# Side-chain replacements in a nanobody against a CAP-Gly domain-containing protein

Target, a CAP-Gly domain-containing protein from Micromonosporaceae: MDRDDADRYPYRDRDLERVRPSELRVGDLVAHAGPAGSRMYCGDPVTFVAWAGFDPTWNCDTYRVEYRARWGEGYFVNPDRMHVYRVKTASEA

Starting nanobody, numbered sequentially along the chain: QVQLQESGGGLVQPGGSLRLSCAASGSIASFNNVGWYRQAPGKQREPVAISDMLGFTDYAEPVKGRFTISRDNAQNKVYLQMNSLKPEDTAVYYCWLQKWFSPEFSWGQGTQVTVSS

Predicted starting complex, target first:
């Protein structure tokens, strides 16, 4: 499992950038953390991004983001102030 | 499913300090966001502080400069240091976690903070 963990989670902190949900585009790799304390990450492709309404508690827009991961498809709905991480591209380094 | 237990609330005079703790039953390193909400009597629950998995923090405007969130991923704990407390900080404070890739939050039962002479 630990050898397979390194293969499954190839990214490290320096490979990630902090973004608002509204900045995500289809094809971006949203980062998912590996084993606790490992500081290793995988990238799951974003498949859909759309505005999901205004949240008066957070005083900002919310976004639905869908993605495909190894274990299946999933989604989150976050206020734009609740940042996520995506894997950097070479042009952004 | 992660279980959360808050502690550290109590009665304190204006200008005083309290430190809230939140113990999580599972790893918080795999969560995208952790943080604190509060709810005062007759008001909506409102965000107080956020810490993400790489330690970046954000605060509600009324508490900036007075409150500090921190987390210990190795021990699966989240803390809220509250300084220069004011009567308007009186509320039940809830620790929360947003599991990675989920629209659902986990939170505990809350801890009462009362700031009064």
């Amino acid at each position: 499992m630990d050898r397979d963990d390194a293969d499954r989670y190839p990214y490290r902190d320096r490979d990630l950038e902090r973004v608002r949900p509204s900045e995500l585009r289809v094809g971006d790799l949203v980062a998912h953390a590996g084993p606790a304390g490992s500081r290793m990450y995988c990238g799951d492709p974003v498949t859909f991004v759309a505005w999901a309404g205004f949240d008066p508690t957070w005083n900002c827009d919310t976004y639905r983001v869908e993605y495909r991961a190894r274990w299946g498809e999933g989604y989150f709905v976050n206020p734009d102030r609740m940042h996520v991480y995506r894997v950097k591209t070479a042009s952004e380094a | 499913q992660v279980q959360l237990q808050e502690s550290g609330g109590g009665l304190v005079q204006p200008g005083g300090s309290l430190r809230l703790s939140c113990a999580a039953s599972g790893s918080i390193a795999s969560f995208n966001n952790v943080g604190w909400y509060r709810q005062a009597p007759g008001k909506q629950r409102e965000p107080v502080a956020i810490s993400d998995m790489l330690g970046f923090t954000d605060y509600a405007e009324p508490v900036k400069g007075r409150f500090t969130i921190s987390r210990d991923n190795a021990q699966n704990k989240v803390y809220l240091q509250m300084n220069s407390l004011k009567p308007e900080d009186t509320a039940v404070y809830y620790c929360w976690l947003q599991k990675w890739f989920s629209p659902e939050f986990s939170w505990g039962q809350g801890t009462q903070v009362t700031v009064s002479s």

All structures and binding outcomes here are predictions from modeled interfaces, not measurements.

## Step 1: L54Y

L54Y, in CDR2, likely disfavors complex formation relative to the starting design. Leu54 rests against the target's Asp13 and Tyr85. Tyr54 keeps Tyr85 but leaves Asp13, reaching Tyr41 and Ala31 and hydrogen bonding to the Ala31 backbone. Elsewhere the binder gains contacts with the target's Trp58 and Arg81, but its Asp52 loses a salt bridge to Arg18, and its Ile50 and Met53 lose packing. Accommodating the ring may cost more than the new contacts return. The starting design remains the template, the best design so far and the basis of the next replacement.

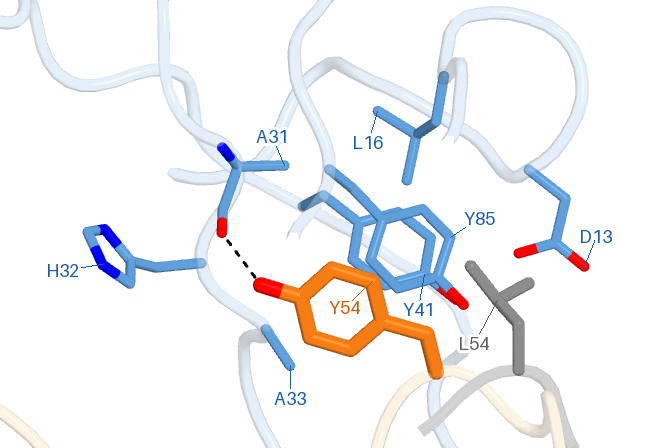
L54Y near the target's Asp13, Ala31, Tyr41 and Tyr85, with the old side chain gray, the new one orange and target residues blue. Each close-up shows one of several predicted models, with close polar atoms joined by dashes; the text follows the consensus of the predictions, so the two can differ.

## Step 2: D52W

The D52W substitution, also in CDR2, is predicted to reduce affinity for the target sharply. Asp52 forms a salt bridge with the target's Arg18 and both touches and hydrogen bonds to Tyr85. Tryptophan removes the charge and adds considerable bulk. The variant cannot be placed on the target with confidence, so these causes cannot be separated. Asp52 stays.

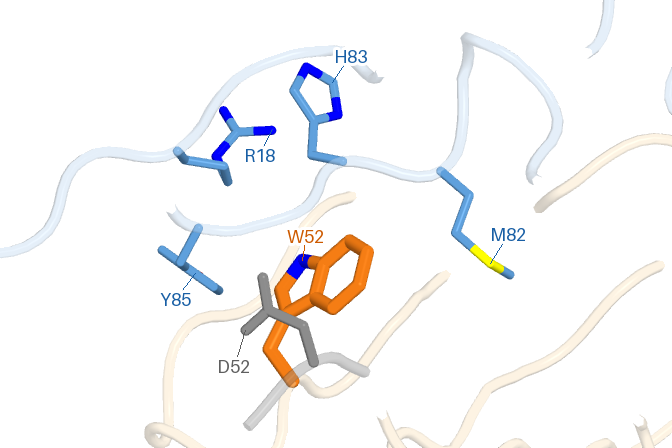
D52W with the target's Arg18, Met82, His83 and Tyr85.

## Step 3: F56Q

The F56Q variant shows better predicted binding. Phe56 in CDR2 lies against the target's Arg18, and glutamine preserves that contact. The difference appears nearby, where the binder's Asp58 gains a salt bridge to the same arginine. A slimmer, polar neighbor plausibly makes it easier for the charged groups to meet. F56Q enters the template.

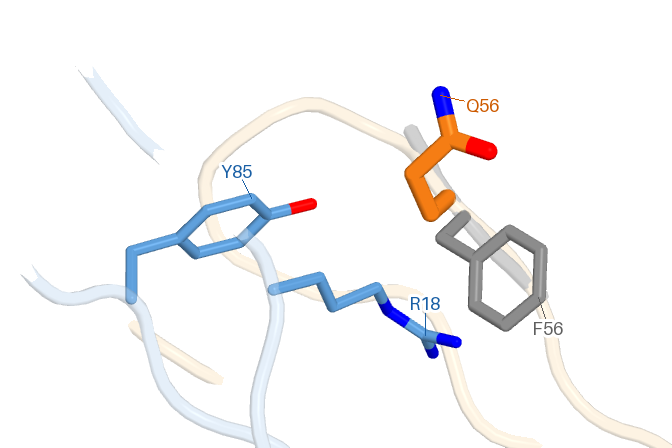
F56Q beside the target's Arg18 and Tyr85.

## Step 4: D58R

In the D58R variant, predicted recognition of the target is far poorer than in the template. The replacement reverses the charge of the CDR2 residue that has just paired with the target's Arg18. No reliable binding arrangement emerges, but loss of the salt bridge and repulsion between arginines are reasonable explanations. The template keeps Asp58.

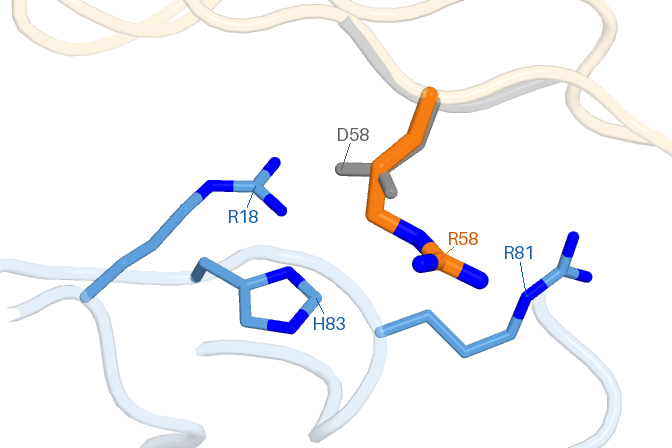
The D58R variant laid onto the earlier design's pose, with the target's Arg18, Arg81 and His83.

## Step 5: W100F

W100F, in CDR3, likely leaves complex formation about as favorable as before. In the template, Trp100 contacts the target's strand residues Ala31 and His32. The smaller Phe100 retains His32, while the binder's Met53 picks up a contact with Ala31. A single aromatic ring appears sufficient here, though it offers no advantage, and Trp100 is retained.

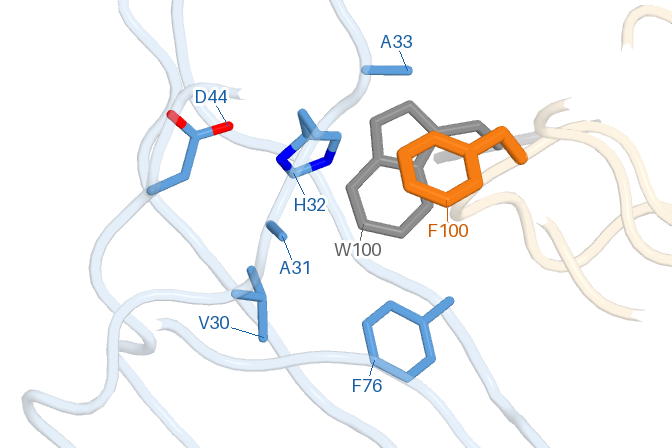
W100F near the target's Val30, Ala31, His32 and Phe76.

## Step 6: F101L

The F101L substitution is predicted to enhance affinity for the target. In the template, Phe101 of CDR3 touches the target's His32 and Tyr67. Leu101 keeps these, adds Val30 and Phe76, and makes a backbone hydrogen bond to Tyr67. A branched aliphatic side chain seems to settle among these largely aromatic strand residues more readily than a rigid ring does. F101L is carried forward.

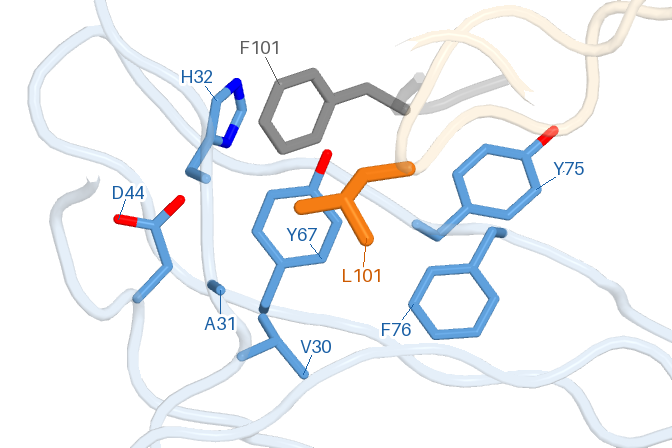
F101L among the target's Val30, His32, Tyr67 and Phe76.

## Step 7: M53L

The M53L variant shows better binding in the prediction. Met53 in CDR2 lies against the target's Tyr41 and Tyr85. Leucine holds on to the tyrosines and also meets Ala31 and Ala33, while the binder's Leu54 gains contact with the target's Leu16. Leucine's forked end probably covers this hydrophobic patch more fully than the unbranched methionine. The template now includes M53L.

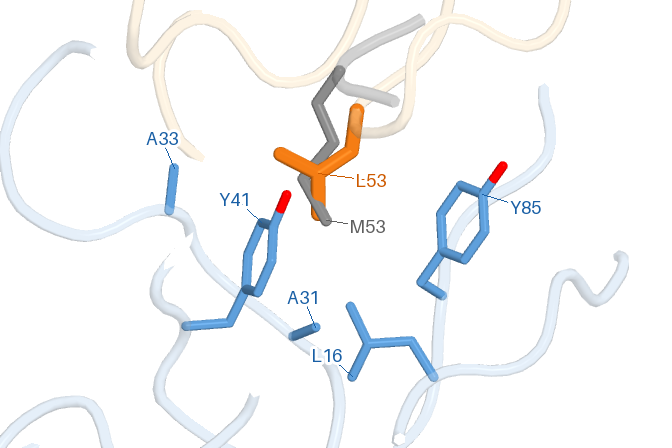
M53L with the target's Leu16, Ala31, Ala33, Tyr41 and Tyr85.

## Step 8: L53V

In the L53V variant, modeled recognition of the target is poorer than in the template. Valine keeps none of leucine's contacts with the target's Ala31, Ala33, Tyr41 and Tyr85 in any steady way. Further off, the binder's Ala29 leaves Ala36, its Asn33 leaves Met82, and its Tyr37 loses a hydrogen bond to the target's Trp58. Valine is hydrophobic and branched, but apparently too short to reach a patch that methionine and leucine can touch. Leu53 stays.

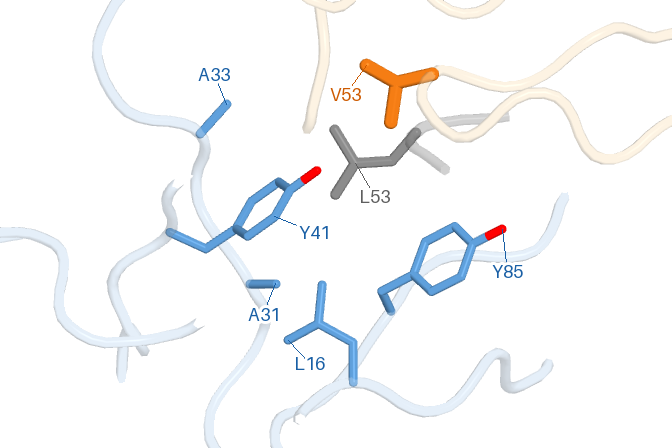
L53V facing the target's Ala31, Ala33, Tyr41 and Tyr85.

## Step 9: T57N

T57N likely has little effect on complex formation. The binder's Thr57, in CDR2, only grazes the target's Arg18, and asparagine makes no persistent contact. Although it sits between Gln56 and Asp58, which engage that arginine, this position seems to contribute little itself. The replacement is not adopted.

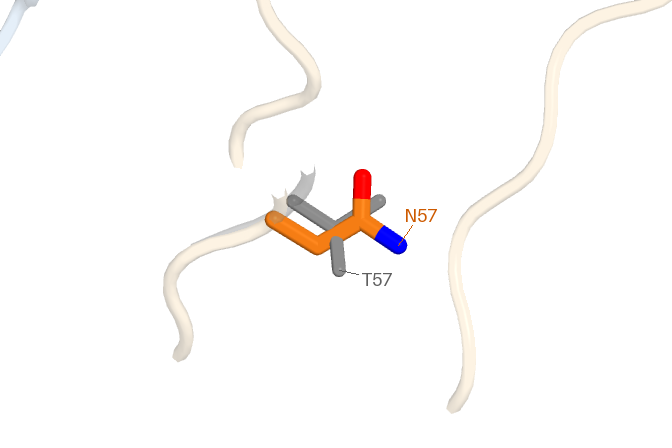
T57N, with no target residue close enough to be drawn.

## Step 10: S30P

The S30P substitution is predicted to be roughly neutral with respect to affinity for the target. Ser30 in CDR1 brushes the target's Ala33 and Gly34, where a strand gives way to a loop. Proline makes firmer contact with Ala33, but this small nonpolar addition seems to count for little. The template keeps Ser30.

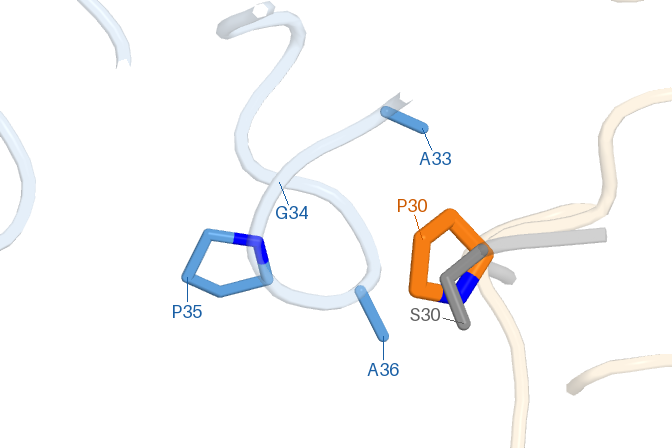
S30P alongside the target's Ala33, Gly34, Pro35 and Ala36.

## Step 11: P103Y

The P103Y variant shows poorer predicted binding. Pro103 in CDR3 sits against the target's Tyr75. Tyrosine gives this up to contact His32, Tyr67 and Phe76, with a hydrogen bond to His32. The added contacts alone do not explain the decline. The ring may intrude on the site that the binder's Leu101 uses, or the loop may depend on proline's rigidity. Pro103 is retained.

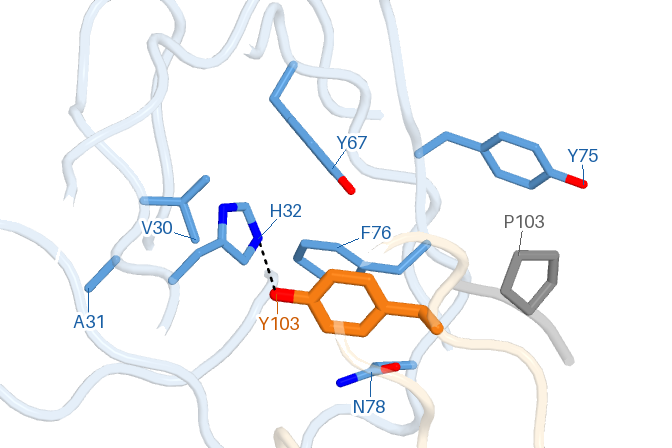
P103Y with the target's His32, Tyr67, Tyr75 and Phe76, the old binder laid onto the new pose.

## Step 12: L101R

In the L101R variant, recognition of the target is expected to be poorer than in the template. In the current model, Leu101 nestles against the target's His32, Phe76 and Val84 and forms backbone hydrogen bonds with His32 and Tyr67. Arginine loses all of this and lies against Trp71, in a target loop. A long, charged side chain is probably ill suited to the mostly nonpolar site. Leu101 stays.

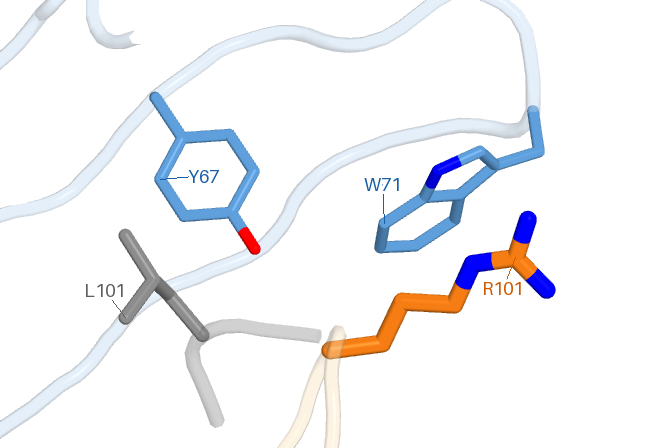
L101R near the target's Tyr67 and Trp71, the old binder laid onto the new pose.

## Step 13: N32L

N32L, in CDR1, likely disfavors complex formation. The binder's Asn32 makes only glancing contact with the target's Ala31 and His32. Leucine reaches the target's Phe76, but the binder's Leu101 loses that same partner, which suggests competition between them. The binder's Asp58 also switches its salt bridge from Arg18 to Arg81, and its Ala29 leaves Ala36. The new hydrophobic contact seems to come at the expense of established ones, and the template keeps Asn32.

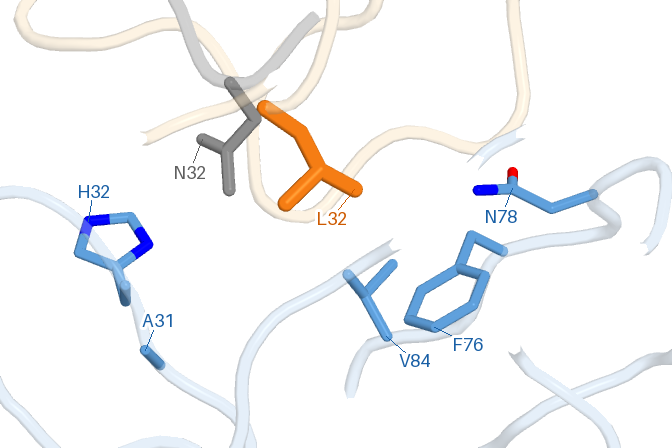
N32L with the target's Ala31, His32, Phe76 and Val84.

## Step 14: L101F

The L101F substitution, which restores the starting residue, is predicted to reduce affinity for the target. Like arginine, phenylalanine ends up against the target's Trp71, giving up the packing with His32, Phe76 and Val84 and the backbone hydrogen bonds. The result agrees with step 6, now with Leu53 present. Since phenylalanine is also hydrophobic, leucine's advantage probably lies in its shape. The template is unchanged.

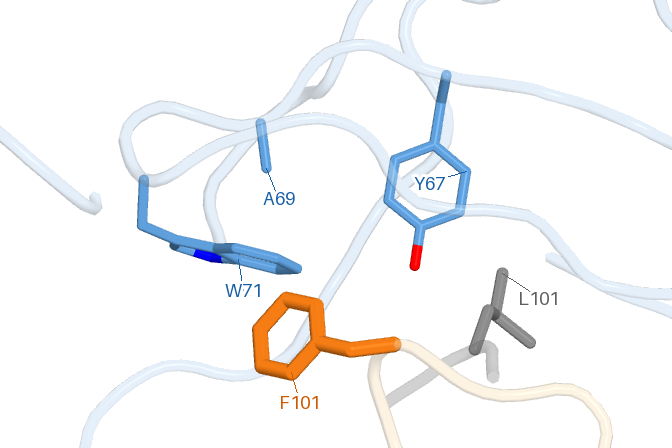
L101F near the target's Tyr67, Ala69 and Trp71, the old binder laid onto the new pose.

## Step 15: Q98F

The Q98F variant shows much poorer predicted binding. Gln98 in CDR3 hydrogen bonds to the target's Asn78. Phenylalanine cannot supply that bond and finds no lasting contact, and the nanobody shifts on the target. In the framework, Tyr37 loses its hold on the target's Trp58, and Pro47 leaves the target's Thr57. New contacts from the binder's Glu46 to that threonine and from its Ser30 to Ala36 evidently do not compensate. The glutamine may help set the orientation of the binder, and it is kept.

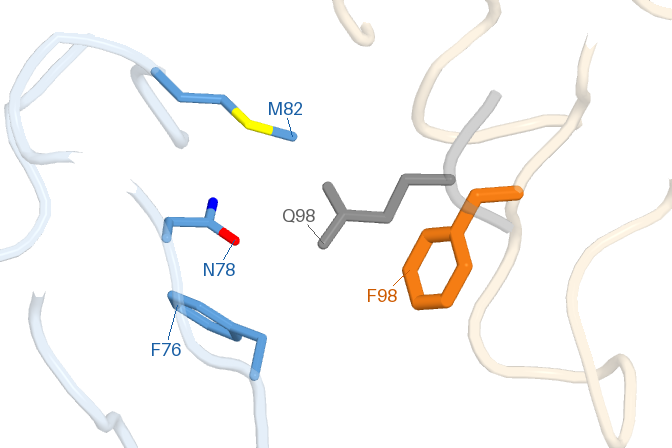
Q98F with the target's Phe76, Asn78 and Met82.

## Step 16: F105Y

In the F105Y variant, predicted recognition of the target is about equal to that of the template. Phe105 in CDR3 rests on the target's loop residue Met82, and tyrosine does the same. The ring appears to do the work, with the added hydroxyl tolerated but finding no partner on the target. Phe105 is retained.

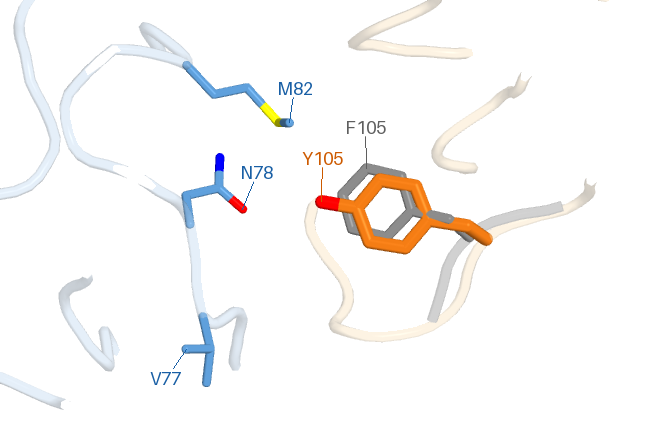
F105Y beside the target's Val77, Asn78 and Met82.

## Step 17: L101S

L101S likely disfavors complex formation. Serine only skims the target's Tyr67 and Tyr75, losing leucine's backbone hydrogen bonds and its packing with His32, Phe76 and Val84. The binder's Trp100 takes over a backbone hydrogen bond to Tyr67, apparently without making up the loss. Serine is probably too small and polar to anchor the loop here. Leu101 remains in the template.

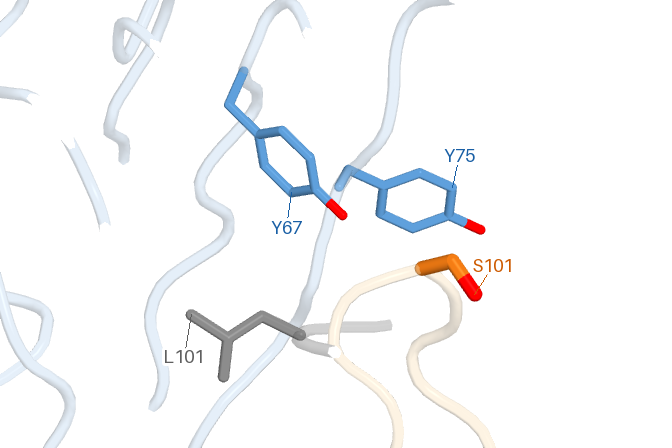
L101S near the target's Tyr67 and Tyr75, the old binder laid onto the new pose.

## The resulting design

The best design carries M53L, F56Q and F101L: QVQLQESGGGLVQPGGSLRLSCAASGSIASFNNVGWYRQAPGKQREPVAISDLLGQTDYAEPVKGRFTISRDNAQNKVYLQMNSLKPEDTAVYYCWLQKWLSPEFSWGQGTQVTVSS

Its interface is modeled with confidence, and it is predicted to bind far better than the starting nanobody.

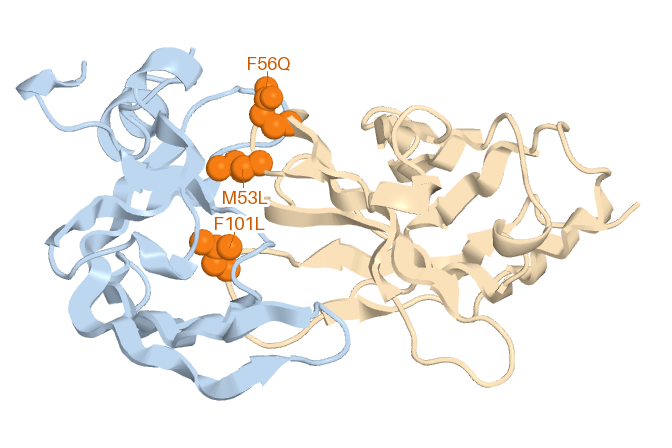
The final complex, with the target pale blue, the binder pale orange and the side chains that differ from the start as orange spheres.

## What the target wants from a binder

The predictions favor leucine at two largely hydrophobic sites. Binder position 53 covers the target's Ala31, Ala33, Tyr41 and Tyr85, where methionine does less well and valine appears too short. Position 101 fits against the target's His32, Phe76 and Val84, with backbone hydrogen bonds to His32 and Tyr67. Phenylalanine, arginine and serine all fare worse there.

Around the target's Arg18, the models favor the binder's acidic Asp52 and Asp58, with glutamine rather than phenylalanine at position 56. They also favor Gln98 as a hydrogen-bonding partner for the target's Asn78. The largest predicted losses come from putting an aromatic ring at 52 or 98, or a positive charge at 58.

Aromatic residues at binder positions 100 and 105 meet the target's His32 and Met82, respectively, and each tolerates the related ring tested. Positions 30 and 57 are likewise indifferent to the replacements tried. The framework residues Tyr37 and Pro47 contact the target's Thr57 and Trp58, though neither was varied. The predictions argue against tyrosine at 54 or 103 and leucine at 32, each of which makes new contacts while giving up existing ones.